Researcher: The target is a polyketide cyclase from Paracoccus.

Target sequence: MPAATPLAMIPGREDRAMSLIRDFWTAMNGNEWAAVAEHFLTDDFVGIWPQTGEIFRGREAFVAANASLAGQHGWLFEVMRVVTEGDHAASDVRVMQRDLHMIARAASFHDIRDGKICKQVEFWSYPNSIPEWRRGVLESDPNLAKF

Starting binder: MSASDAEEIAELIEELLEEIEEIDDKEEIAELIREFVEEHAGESPAAKKVMKKIAGNLNTLEAFMPWMDPDEFKEKAQFFLESIVEKLEEIAEQ

Backbone model:
Amino acid sequence: MPAATPLAMIPGREDRAMSLIRDFWTAMNGNEWAAVAEHFLTDDFVGIWPQTGEIFRGREAFVAANASLAGQHGWLFEVMRVVTEGDHAASDVRVMQRDLHMIARAASFHDIRDGKICKQVEFWSYPNSIPEWRRGVLESDPNLAKF
Amino acid sequence: MSASDAEEIAELIEELLEEIEEIDDKEEIAELIREFVEEHAGESPAAKKVMKKIAGNLNTLEAFMPWMDPDEFKEKAQFFLESIVEKLEEIAEQ
């Protein structure tokens, strides 16, 4: 048995996952998709956007997906919350596009292997108005709809 | 890009903005912008660069189109095109 190190001094699997995901989103603010992919993704990474059924396999596909949307630059990512469980994480991220004055929200689920993200399932959302057929049914706060 | 190129491209986008003003349907606006990109991307290296930027912003708007009211889509389309014109006019003044 190696000399004992107090457990609190060795980062746990969930602590490493937390740091990885927060560092990933921080790096995304550089809008340098290739650098992010190289540093944070496994070479067999798979990304999925379930809302369209799109799959981006590998680092190059991750770069292509983001470059097609971010050809104008100006994407900002603000982590609202990260939750971890073992080698899995979920992140709630406010996403801002400055060129369009858009604020959206992304809920992402990450699988982690060997200190990198090997799978990401990402759901996008955008503020909506209350449908007419249920206007006034529930309490509402317009500030919540602005993200 | 040259000041002359920037001025020319800005005028083309201002004409597009005039056309968009008369349209309220978000799918028609998106189609018009896409057709504008296709028409002008081959005119010069400068035009190709600007049209690629316009196409990228349009791609983003189209990704969120199902959730946008037509008025909001039009406003955001006008905003990003006007912002590009402003930057091009800044270049033309140098």

Modeller: All structures and binding outcomes here are a model's predictions, not experimental measurements.

Researcher: What does M68L+D69H+F80E do to the binder?

Modeller: It is expected to hurt badly. In the starting design, binder M68 rests against target M102 and Y126, D69 grazes target S129, and F80 covers target L100. The variant cannot be placed reliably, so its contacts are unknown. Disturbed hydrophobic packing is a plausible cause, and the start remains the working design.

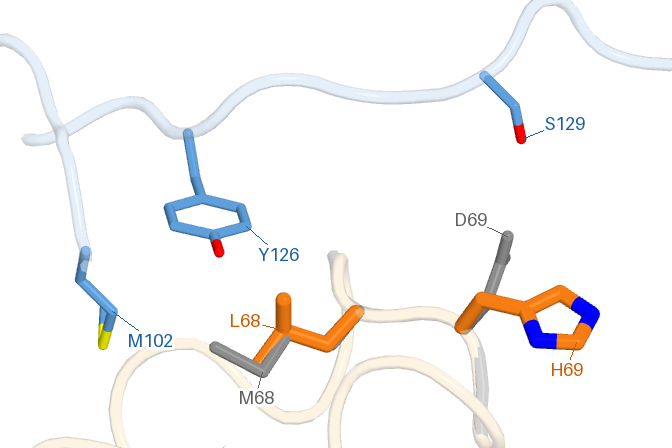
M68L and D69H overlaid on the earlier pose near target M102, Y126 and S129, with old side chains gray, new ones orange and target residues blue. Each close-up shows one of several predicted models, with close polar atoms joined by dashes; a bond that most other predictions lack is treated as absent in the text.

Researcher: How about N59Y+T60W+K76Y?

Modeller: That ranks far lower and is dropped. Binder N59, T60 and K76 hydrogen-bond to the target backbone at S68, L69 and H101, respectively. Bulky rings may not fit where those side chains approach so closely, though no dependable pose emerges to show it.

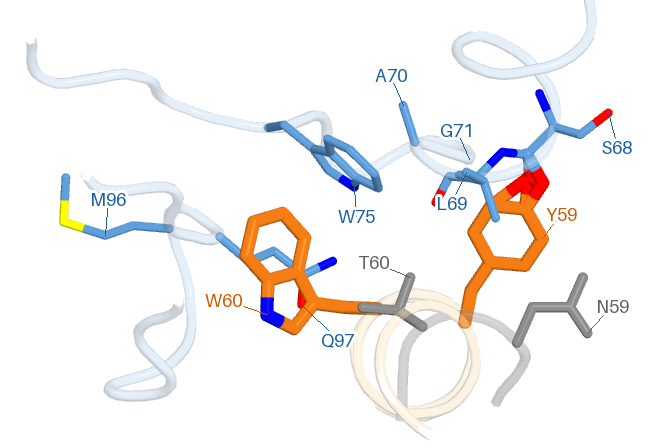
T60W and N59Y with target residues including S68, L69, W75 and Q97.

Researcher: And A63M+F79R+F80S?

Modeller: This variant ranks higher and becomes the working design. On binder helix 3, A63 has no stable contact, whereas methionine reaches target W49, L69 and W124. On helix 4, R79 gives up the phenylalanine's packing against target D99, L100 and H101, and S80 only brushes D99 and L100. A flexible, nonpolar chain filling a hydrophobic patch probably outweighs those losses.

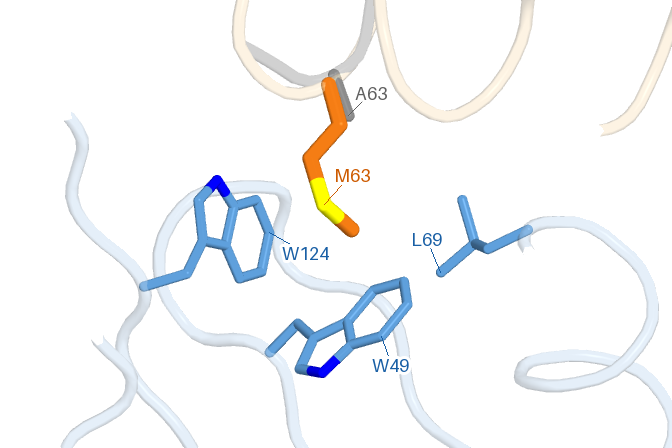
A63M with target W49, L69 and W124.

Researcher: What happens with L61I+S80N+K87E?

Modeller: Binding becomes much less likely, by the model, and the pose is uncertain, so none is kept. Binder L61 lies against target L100, while S80 and K87 make only glancing contacts. Isoleucine branches closer to the backbone and may fit poorly, but its effect is not isolated.

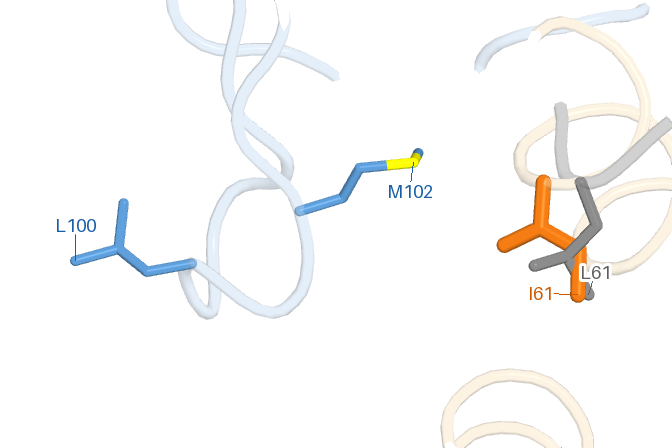
L61I beside target L100 and M102.

Researcher: What about T60A+K87D+E93A?

Modeller: Together they are expected to help, and all carry forward. Binder A60 keeps target W75 and Q97 but sheds threonine's bond to the L69 backbone and its packing with L100 and M102. Binder N57 also leaves target L100. D87 hydrogen-bonds to target Q72, which lysine only skims, and position 93 has no lasting contact either way. The gain may come from the smaller side chain at 60, the new bond, or both.

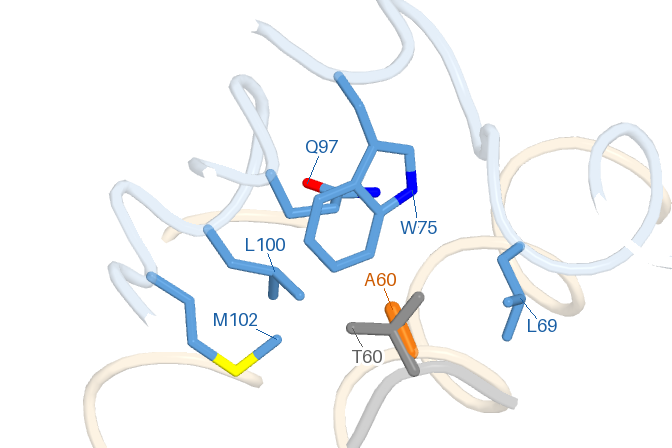
T60A among target L69, W75, Q97, L100 and M102.

Researcher: How does I84V+D87L fare?

Modeller: It ranks lower, so the working design stands. Binder V84 loses a faint contact with target Q72, and leucine at 87 cannot make aspartate's hydrogen bond to that residue. Binder F64 gains target W75, apparently too little to compensate. The exposed amide of a glutamine may simply prefer a polar partner.

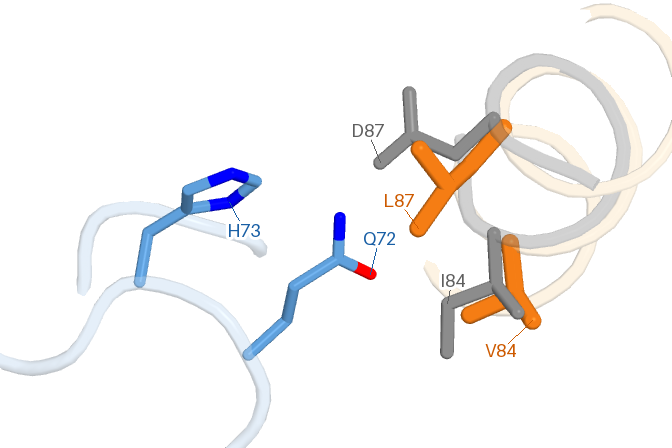
D87L and I84V near target Q72 and H73.

Researcher: And E21D+M63A?

Modeller: That pair is expected to hurt greatly and is discarded, with no trustworthy placement on the target. Binder E21, on helix 1, has no steady contact, so the likelier cause is removing the methionine that meets target W49, L69 and W124. This agrees with the gain when M63 is introduced.

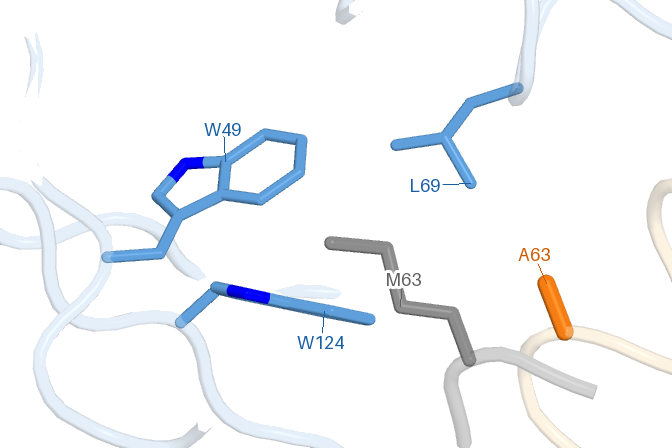
M63A with target W49, L69 and W124.

Researcher: What does L61A+E72D give?

Modeller: A far lower ranking, so neither stays. Binder L61 contacts target L100, and E72 both lies against and hydrogen-bonds to target Y126. Shorter side chains may fall short of these partners, even though aspartate keeps the charge. The new pose is too uncertain to confirm that.

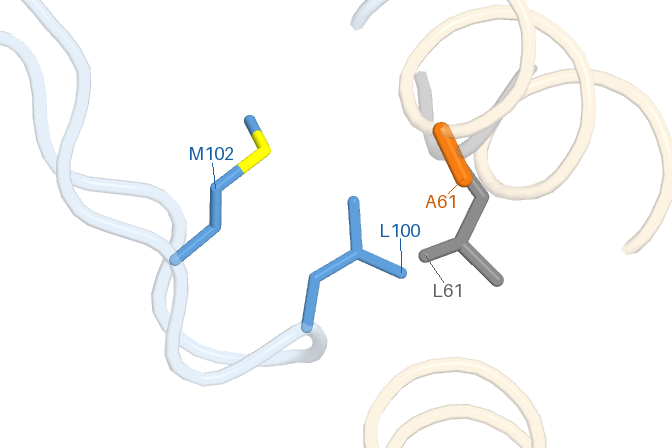
L61A beside target L100 and M102.

Researcher: How about K53M+F73A?

Modeller: This variant is more likely to bind, by the model, and takes over as the working design. Binder K53, originally salt-bridged to target D99, by now sits against target G71 and Q72, and methionine keeps those contacts without the charge. Position 73 has no stable target contact before or after, while binder R79 picks up target H101. These small changes do not clearly explain the gain.

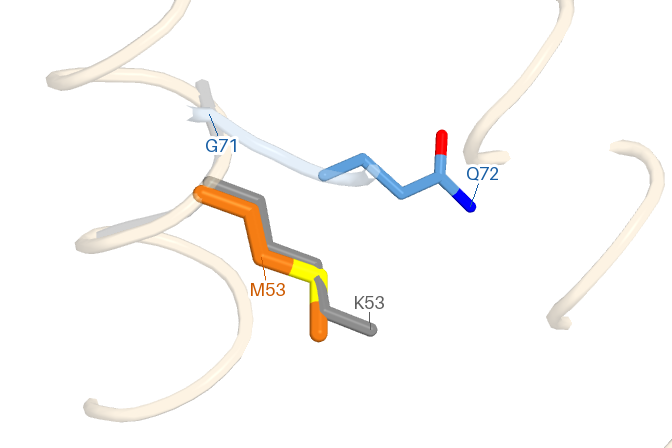
K53M next to target G71 and Q72.

Researcher: And S83G+E89K?

Modeller: It ranks higher, and both mutations are kept. On helix 4, binder S83 lightly touches target Q72 and H73, and glycine grazes only Q72. Neither residue at binder position 89 engages the target steadily. The contacts leave this improvement unexplained.

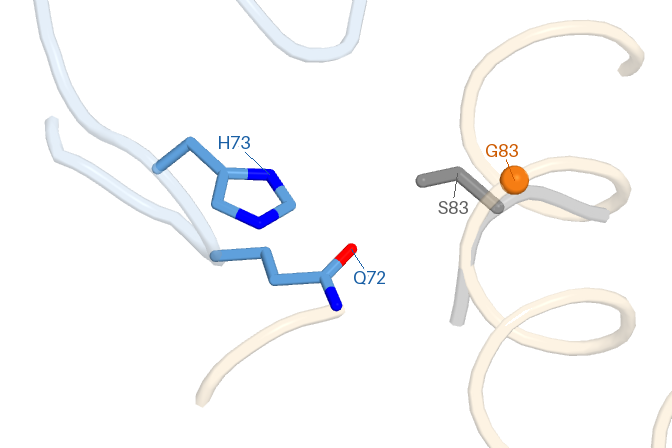
S83G near target Q72 and H73.

Researcher: What comes of F64H+D87E?

Modeller: The model makes it far less likely to bind, and it is set aside without a reliable pose. Binder F64 nestles among target M102, A104, W124, S125 and Y126, a largely nonpolar surface that probably suits histidine poorly. Lengthening binder D87 could also upset its bond to target Q72.

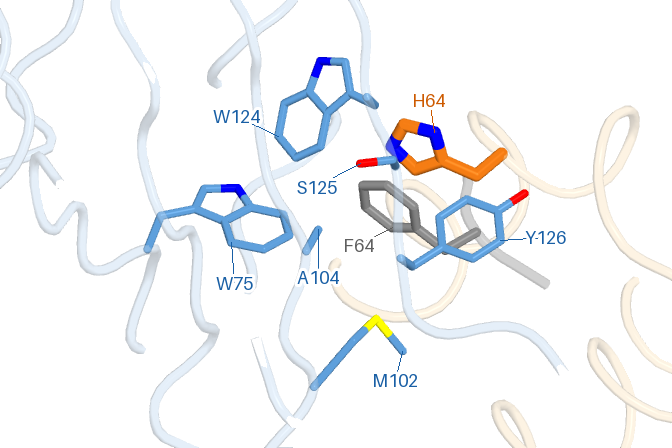
F64H among target W75, M102, A104, W124, S125 and Y126.

Researcher: What about F64Y+E72Q+D87S?

Modeller: These are expected to hurt severely, and none carries forward. Tyrosine keeps the ring at binder position 64 but adds a hydroxyl that may be hard to bury. The other mutations alter the hydrogen-bond partners of target Y126 and Q72. With three changes and no settled pose, the blame cannot be divided.

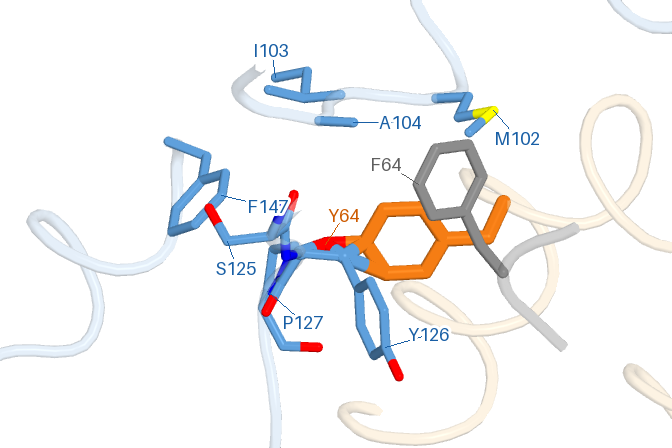
F64Y with target residues including M102, A104, S125 and Y126.

Researcher: How does A60I+R79G compare?

Modeller: It ranks much lower and is rejected. Binder I60 adds target L69 and L100 to W75 and Q97, while G79 loses target H101. Elsewhere, binder F64 gains target W75, and binder D69 and K76 form hydrogen bonds to target S129 and the L100 backbone. However, binder N57, L61 and W67 lose target Q97, L100 and N128, respectively. The larger residue may push its neighbours out of place, and glycine may loosen helix 4.

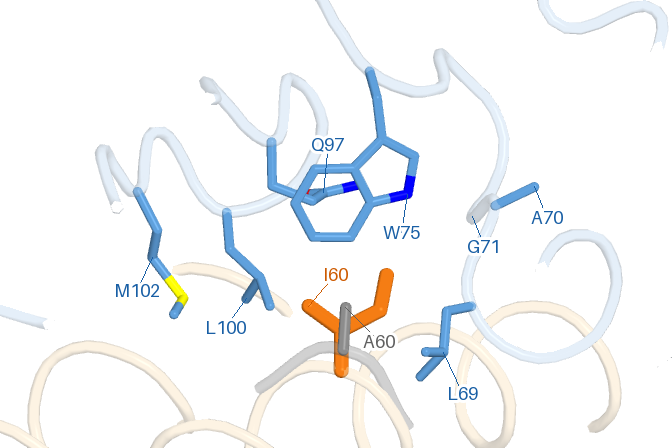
A60I with target residues including L69, W75, Q97 and L100.

Researcher: And L61Y+W67Y+I84L?

Modeller: Predicted binding is far less likely, so the working design is unchanged. Binder L61 meets target L100, and W67 lies across target W124, Y126 and N128. The variant adopts a different pose, in which neither tyrosine holds a contact and L84 just brushes target R98. The original leucine and broad tryptophan ring may help set the binder's orientation.

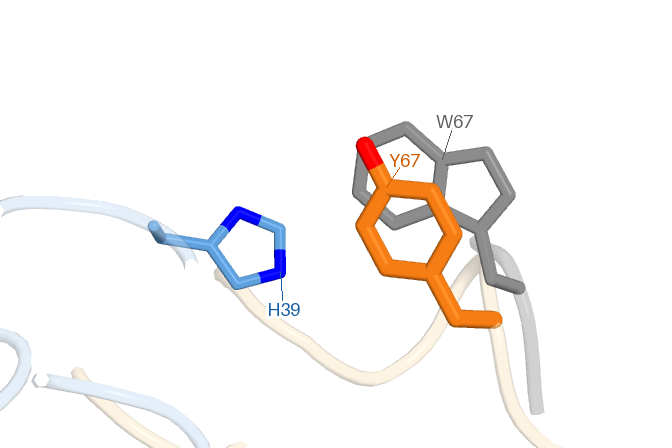
W67Y near target H39, with the old binder overlaid on the new pose.

Researcher: What does M53K+N57M do?

Modeller: It is expected to hurt a great deal and is not kept. Binder K53 retains target Q72 and adds G71. Binder N57 hydrogen-bonds to target Q97 and rests against D99, whereas methionine trades both for target L100. Losing that polar bond is a plausible cause, although restoring lysine may contribute.

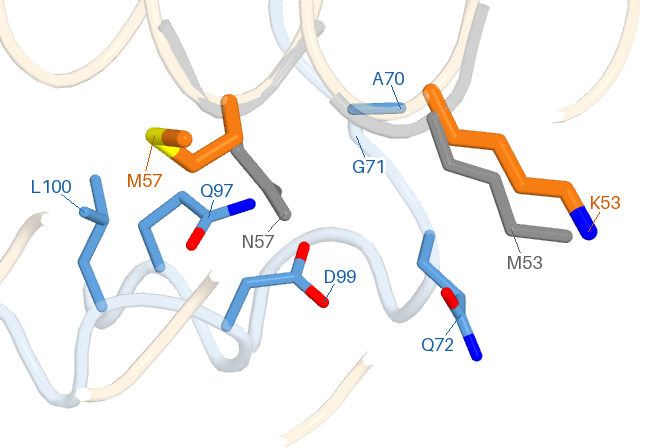
N57M and M53K with target residues including G71, Q72, Q97, D99 and L100.

Researcher: Which design is best overall?

Modeller: The one carrying K53M+T60A+A63M+F73A+F79R+F80S+S83G+K87D+E89K+E93A. It ranks far higher than the start, and its predicted interface is confident.

Final binder: MSASDAEEIAELIEELLEEIEEIDDKEEIAELIREFVEEHAGESPAAKKVMKMIAGNLNALEMFMPWMDPDEAKEKAQRSLEGIVEDLKEIAAQ

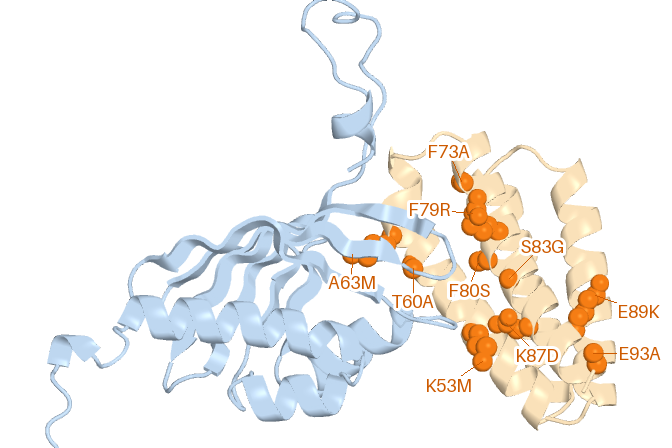
The final complex, with the target pale blue, the binder pale orange and side chains that differ from the start as orange spheres.

Researcher: What does this target want from a binder?

Modeller: The predictions favor a hydrophobic face on binder helix 3 and the following loop: L61 against target L100, M63 against W49, L69 and W124, and F64, W67 and M68 across the target surface around M102, W124 and Y126. They also favor a small residue at binder position 60, facing target W75 and Q97, and methionine at 53 beside target Q72.

Around that face, they favor hydrogen-bonding side chains: binder N57 to target Q97, E72 to target Y126, D87 to target Q72, and N59 and K76 to the target backbone at S68 and H101.

Because the mutations come in groups, each preference is an inference. With that caution, the predictions argue against bulk at binder position 60, shortening M63, polar rings at 64, replacing L61 or W67, and altering those surrounding hydrogen-bond partners, even with similar residues.